The target is an XdhC family protein from Nannocystis, possibly a single domain of it.

Target sequence: MSRRLSLSTANLAIFTAVTAVLDGVDRRSAALATVIARTGSAPQVIGARLLLHDDGQLRGTVGGGAIEAQVLAACRAVLDDRLPRRIAAHLVRDLGMCCGGSMEVFIEHLEPPRAEAHA

Starting nanobody, numbered sequentially along the chain: EVQLVESGGGVVQPGGSLRLSCAASGSISNIIMMAWYRQAPGKQRELVALITSDGGTNSADSVKGRFTISRVNAKDTVYLQMNSLRPEDTALYYCYMDKREGRRLPRYWGQGTLVTVSS

Structure prediction before any mutation:
Amino acid sequence: MSRRLSLSTANLAIFTAVTAVLDGVDRRSAALATVIARTGSAPQVIGARLLLHDDGQLRGTVGGGAIEAQVLAACRAVLDDRLPRRIAAHLVRDLGMCCGGSMEVFIEHLEPPRAEAHA
Amino acid sequence: EVQLVESGGGVVQPGGSLRLSCAASGSISNIIMMAWYRQAPGKQRELVALITSDGGTNSADSVKGRFTISRVNAKDTVYLQMNSLRPEDTALYYCYMDKREGRRLPRYWGQGTLVTVSS
């Protein structure tokens, strides 16, 4: 019996981590990046996700390389100011003049509920 | 480990210019981005400008058109050219680096260099 990794399988760990933050089980905040669109021959899969916790723990990927550097910089900005970002990331810088791909990535801040003072 | 050493701070009159530099040393492979942050007395630390490993740049609205981040030799030194300086630019300026280390993205900070804009 063989098993295949799928987008749903890759995202399971991310959704588990997201749930833990939103439920307050994980007290770290995080930035969640999601590929929401692509143009041209971009190789990334719509729905691919990356999660950066505020302590630097990193889960998932949106394709590696230079595109991921842009996404991680935006995740850092989201952690710093808590404002969502939508970025267009360009995949074919070296080709400049020919058909290239780009993708759109949405990045959102996640934080746990405030810790309640017990009364 | 990574060390970041800033230089170029000082006292300058309004309308003047300064160039900050940041030298990185140690284990400096897999840099995601470098940036300058600043913190004025009694204020929160804020992003001033960043440069990603692919050469993309972004700046805070308050400094756009006046400050330019750049990198020489692409790998280990960044500059902040500050033109048309104003008294509100007075702050401690910190060099910053995100470096990917496996499944972690640790933050690296310099000790800061002081910029004072005063007549």
């Amino acid at each position: 019996m063989s098993r295949r990794l799928s987008l749903s399988t890759a995202n399971l760990a991310i959704f588990t981590a997201v749930t833990a933050v939103l439920d307050g089980v994980d007290r770290r905040s995080a930035a969640l990046a999601t590929v929401i669109a692509r143009t041209g021959s971009a190789p990334q899969v719509i729905g691919a996700r990356l999660l950066l916790h505020d302590d630097g723990q990193l889960r998932g990927t949106v394709g590696g390389g230079a595109i991921e550097a842009q996404v991680l910089a935006a995740c850092r900005a989201v952690l710093d100011d808590r404002l969502p970002r939508r970025i267009a990331a360009h995949l074919v810088r070296d080709l400049g003049m020919c058909c290239g791909g780009s993708m759109e990535v949405f990045i959102e801040h996640l934080e746990p509920p405030r810790a309640e003072a017990h009364a | 480990e990574v060390q970041l050493v800033e230089s170029g701070g000082g006292v300058v009159q309004p309308g003047g210019s300064l160039r900050l530099s940041c030298a990185a040393s140690g284990s400096i492979s897999n840099i995601i981005m470098m940036a300058w942050y600043r913190q004025a007395p009694g204020k929160q630390r804020e992003l001033v400008a960043l440069i990603t490993s692919d050469g993309g740049t972004n700046s805070a609205d308050s400094v756009k058109g006046r400050f330019t981040i750049s990198r020489v030799n692409a790998k280990d030194t960044v500059y902040l050219q500050m033109n048309s300086l104003r008294p509100e630019d007075t702050a401690l300026y910190y060099c910053y680096m995100d470096k990917r280390e496996g499944r972690r993205l640790p933050r690296y900070w310099g000790q800061g260099t002081l910029v004072t804009v005063s007549s």

Every structure and binding effect described here is computed, not measured.

Q: The first candidate changes R to N at position 107, in the nanobody's CDR3. The arginine forms a salt bridge with target D80 and packs against target R76, despite their like charges. What happens?

A: The predicted loss is large, and no reliable binding pose emerges. Short, neutral asparagine probably supplies neither the salt bridge nor the packing. The starting sequence remains the working design.

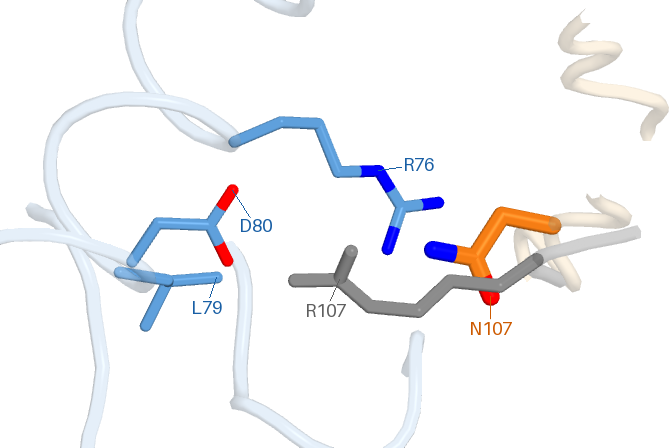
R to N at position 107 near target R76, L79 and D80, with the old side chain gray, the new one orange and target residues blue. Throughout, dashed lines are the polar contacts of just the one model drawn; the text goes by what most predictions agree on, which may be fewer bonds.

Q: What about M to N at position 33, T to S at position 52 and R to Y at position 103 together? In CDR1, M33 packs on target A73. In CDR2, T52 grazes target A69, Q70 and A73, while R103 in CDR3 makes a backbone hydrogen bond with target L58.

A: Together they bring a large predicted loss and no dependable pose. Polar asparagine may suit the alanine surface poorly, but the three effects cannot be separated.

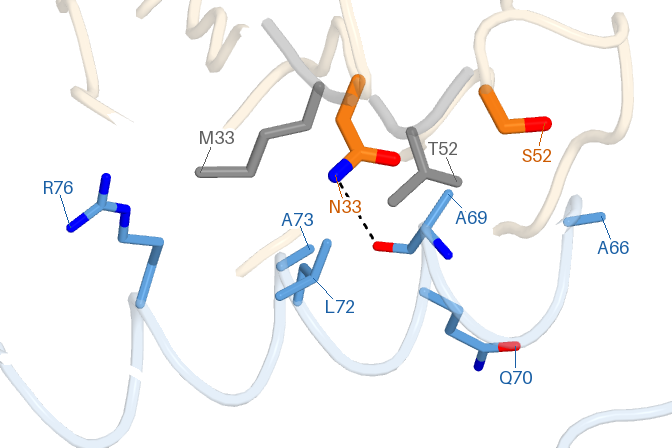
M to N at position 33 and T to S at position 52, near target A69, Q70 and A73.

Q: A candidate combines D to E at position 54, R to T at position 103 and R to Q at position 104. D54, in CDR2, packs on target A66 and hydrogen-bonds to Q70. R103 pairs with the target's L58 backbone. R104 packs on target Q57 and holds D55 by a salt bridge and a hydrogen bond to its backbone. How does it fare?

A: A loss is predicted. T103 keeps the backbone bond, but E54 only brushes target G65, Q104 retains just the Q57 packing, and binder M33 leaves A73. Giving up the D55 interactions is one plausible cause among several.

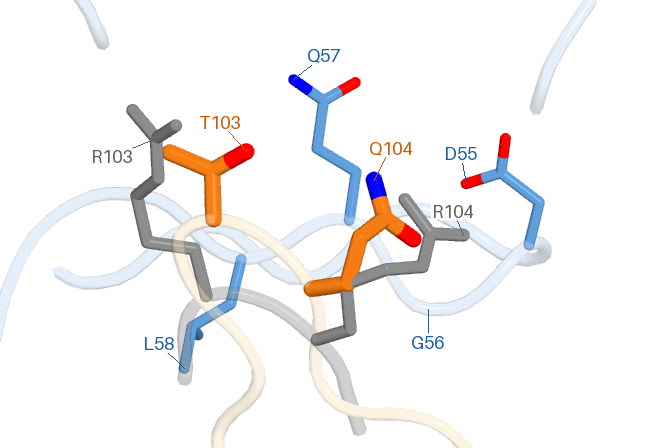
R to Q at position 104 and R to T at position 103, beside target D55, Q57 and L58.

Q: D98, in CDR3, forms a salt bridge with target R76. What follows from D to Y at position 98?

A: A large predicted loss follows, with no trustworthy pose. Tyrosine adds bulk and removes the negative charge that likely secures this arginine.

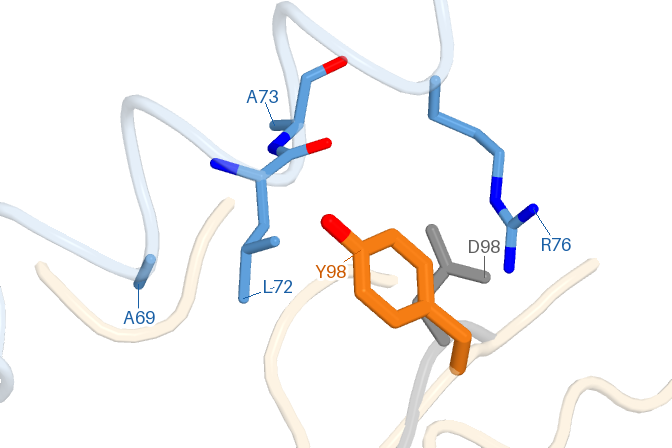
D to Y at position 98, laid onto the earlier pose, near target L72 and R76.

Q: L105, in CDR3, packs on target L52 and L72. Its backbone hydrogen-bonds to the target's G56 backbone and to R76. What does L to Y at position 105 do?

A: It causes a large predicted loss and leaves the pose uncertain. The hydrophobic site between the two target leucines seems to fit leucine better than a longer ring with a polar tip.

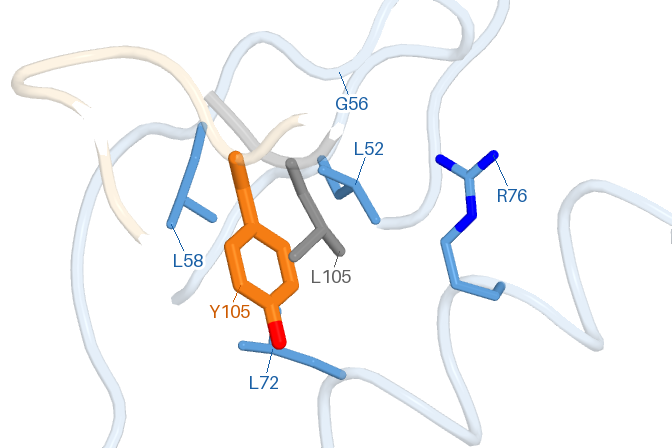
L to Y at position 105, among target L52, G56, L72 and R76.

Q: Consider M to Y at position 33, R to D at position 103 and P to V at position 106. M33 rests on target A73, R103 bonds to the target's L58 backbone, and P106 just reaches target R76. What is the result?

A: This is a predicted gain, and the candidate becomes the working design. Y33 covers both A69 and A73 on the target's helix, D103 keeps the backbone bond, and V106 still only skims R76.

The pose shifts as well. Binder T52 now packs on target A66, and R104 packs on target G56 while nearing the like-charged R28. Binder I32, D54 and R100 lose, respectively, packing on target L72, the hydrogen bond to Q70 and a salt bridge with E68. A broad ring lying over small alanines may help, though no single replacement can take the credit.

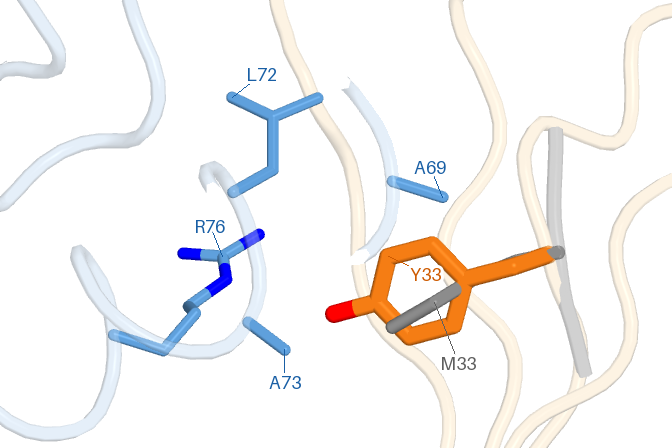
M to Y at position 33 by target A69 and A73, with the old binder laid onto the new pose.

Q: With binder T52 packing on target A66, how does T to Y at position 52 compare?

A: The prediction is a loss. Y52 packs on target A69 and Q70, and binder I32 regains L72. However, Y33 loses A69, and binder Y96 loses its hydrogen bond to target R76. The new ring may compete with Y33 for the same patch.

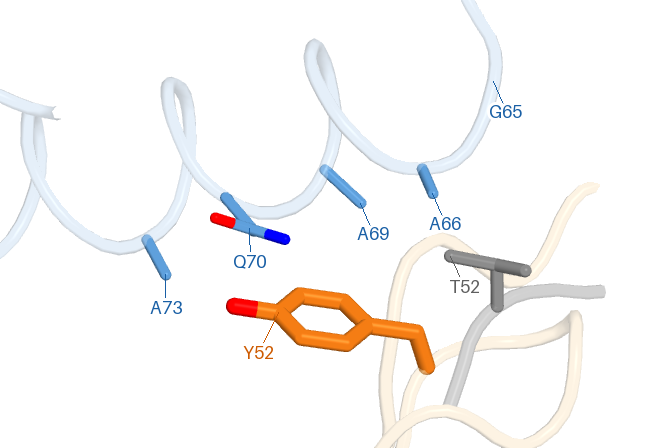
T to Y at position 52, near target A66, A69 and Q70.

Q: Y33 lies across target A69 and A73. What is the effect of Y to P at position 33?

A: The candidate suffers a large predicted loss. The pose moves, P33 reaches only A69, and the bond from Y96 to target R76 disappears. Proline covers less surface and may also distort the binder's backbone.

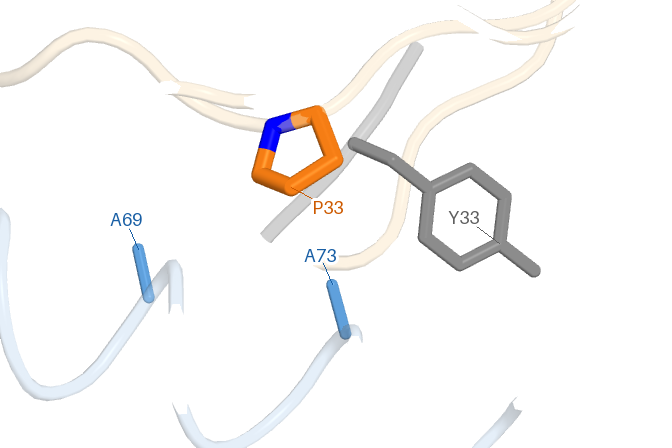
Y to P at position 33 by target A69 and A73, with the old binder laid onto the new pose.

Q: Another candidate has Y to A at position 33, R to I at position 100 and R to T at position 107. Y33 packs on target A69 and A73, R100 in CDR3 grazes target L58, and R107 lies against target R76. What is expected?

A: A large loss is expected, with no convincing pose. Shortening residues 33 and 107 probably removes useful packing, in line with the earlier single replacements there, but their shares are unknown.

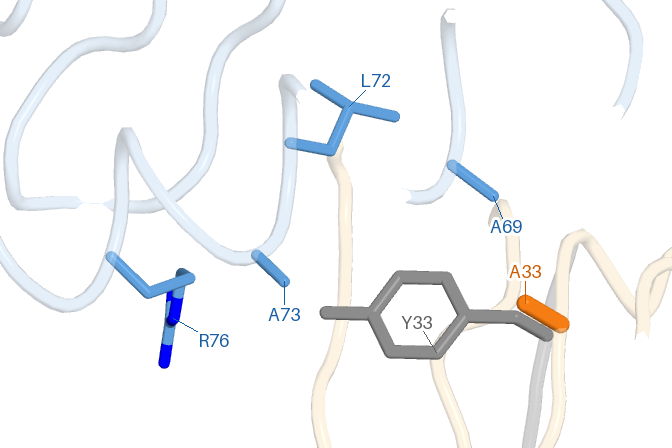
Y to A at position 33, near target A69 and A73.

Q: L105 now packs on target L52, L72 and R76 and keeps both backbone hydrogen bonds. How about L to K at position 105?

A: Lysine gives a large predicted loss and no settled pose. It would put a positive charge among leucines and beside R76, which is likely costly.

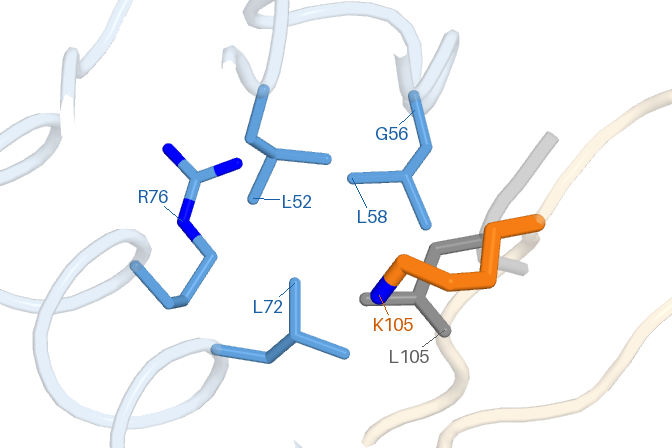
L to K at position 105, among target L52, L72 and R76.

Q: Suppose Y to M at position 33, G to W at position 56 and L to E at position 105 are combined. Y33 covers target A69 and A73, the binder's G56 in CDR2 brushes target A66, and L105 sits against target L52, L72 and R76. What then?

A: The modelled loss is large, and the binder cannot be placed with confidence. Glutamate could complement R76, but it would also bring charge into a hydrophobic site. The smaller M33 or bulky W56 may contribute too.

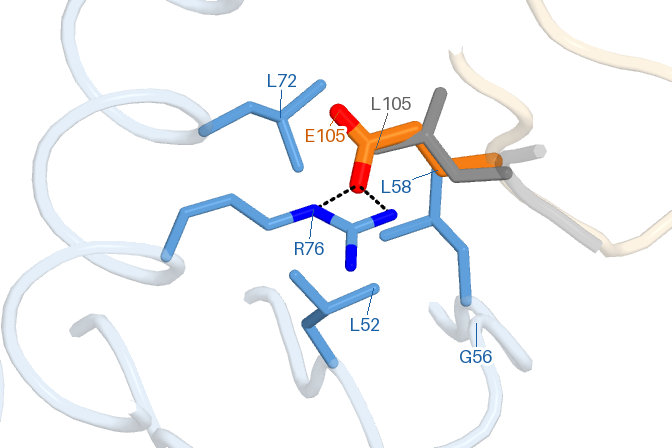
L to E at position 105, among target L52, L72 and R76.

Q: D98 still forms its salt bridge with target R76. What comes of D to Q at position 98?

A: The outcome is a large predicted loss, without a reliable pose. Glutamine can hydrogen-bond but is neutral, like tyrosine, so the two results suggest that the negative charge matters.

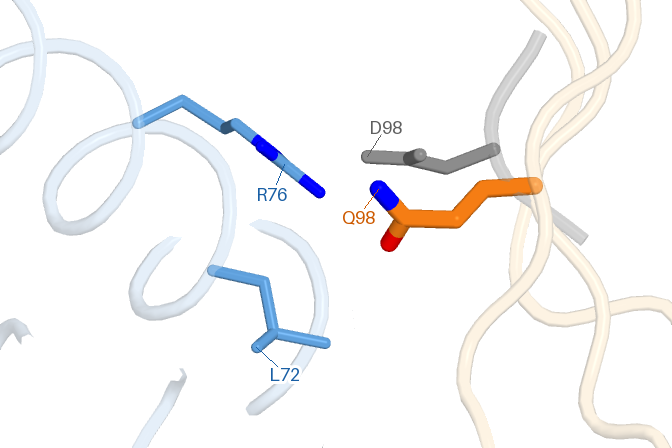
D to Q at position 98, near target L72 and R76.

Q: D54 now has only a glancing contact with target G65. How does D to Q at position 54 turn out?

A: It yields a predicted gain and is carried into the working design. Q54 lightly touches target G65 and A66, too little to explain the gain. Shedding a charge with no partner is one possibility.

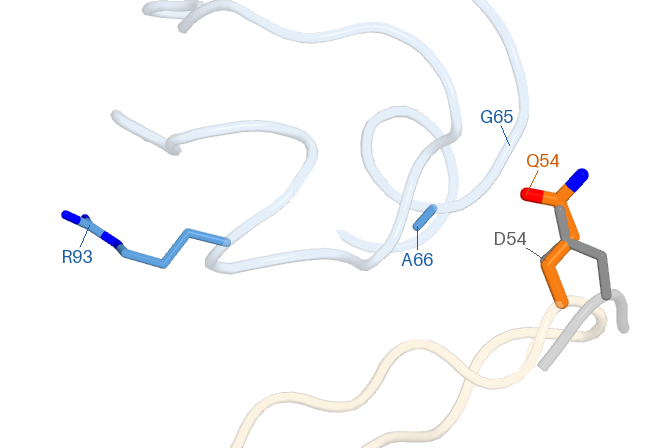
D to Q at position 54, near target G65 and A66.

Q: In this working design, binder T52 packs on target A66 and A69. What does T to S at position 52 bring?

A: Serine brings a predicted gain and is kept. S52 packs on A66 alone, while binder D103 gains a hydrogen bond to target Q57. Dropping a methyl group may let the binder settle more comfortably against the helix. This replacement also appeared in an earlier losing trio, which shows how a combination can mask an individual effect.

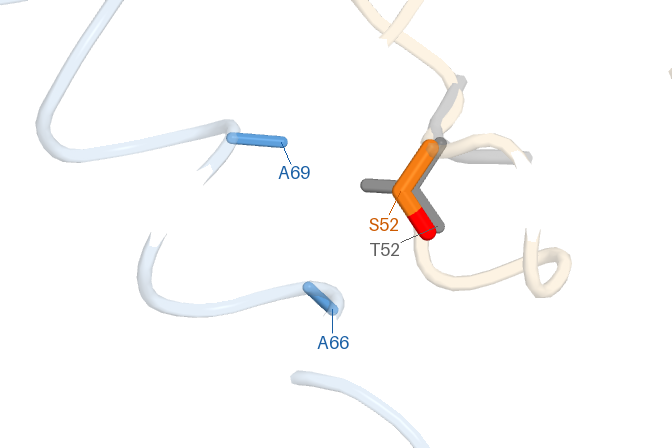
T to S at position 52, beside target A66 and A69.

Q: Binder S52 rests on target A66. What happens with S to K at position 52?

A: A large loss is predicted. K52 finds no lasting contact. Binder I32 and R100 gain packing on target L72 and L58, but the hydrogen bonds from Y96 to target R76 and from D103 to target Q57 are lost. As with tyrosine, a big side chain here seems to disturb contacts elsewhere.

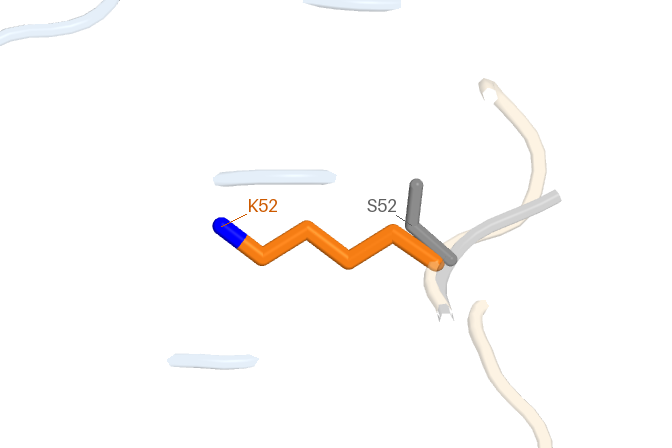
S to K at position 52, with the old binder laid onto the new pose and no target residue near enough to draw.

Q: D103 hydrogen-bonds to target Q57 and pairs with the backbone of target L58. What about D to N at position 103?

A: Predicted binding is essentially unchanged, and the working design keeps D103. N103 loses the Q57 bond but preserves the backbone pairing, suggesting that the charge and the extra bond matter little.

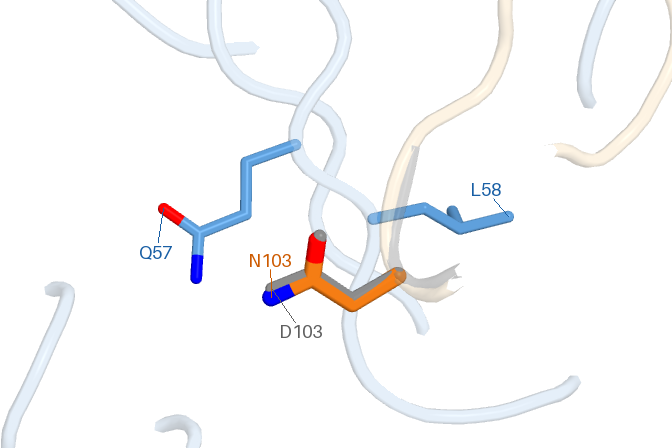
D to N at position 103, beside target Q57 and L58.

The best design overall carries M to Y at position 33, T to S at position 52, D to Q at position 54, R to D at position 103 and P to V at position 106. It shows a large predicted gain over the start, and its interface is modelled with confidence.

Final sequence: EVQLVESGGGVVQPGGSLRLSCAASGSISNIIYMAWYRQAPGKQRELVALISSQGGTNSADSVKGRFTISRVNAKDTVYLQMNSLRPEDTALYYCYMDKREGDRLVRYWGQGTLVTVSS

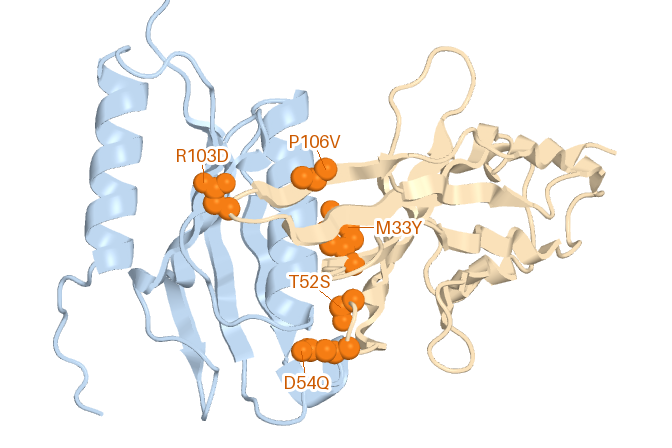
The whole final complex, with the target pale blue, the binder pale orange and side chains that differ from the start as orange spheres.

The predictions favor a binder that grips both the target's helix and its neighboring strand. Around target R76, they favor a negative charge at binder position 98, a hydrogen bond from Y96 and a long arginine at 107. Position 105 prefers leucine against target L52 and L72. Along the strand, the backbones of binder residues 103 and 105 pair with target L58 and G56, with either D or N serving at 103, while R104 makes a salt bridge to target D55.

Over the helix's alanines, the favored arrangement has I32 and a broad Y33, a small serine at 52 and a neutral glutamine at 54. The replacements to avoid, by these predictions, are large side chains at 52, proline at 33, neutral residues at 98, short ones at 107, and charged or bulkier ones at 105.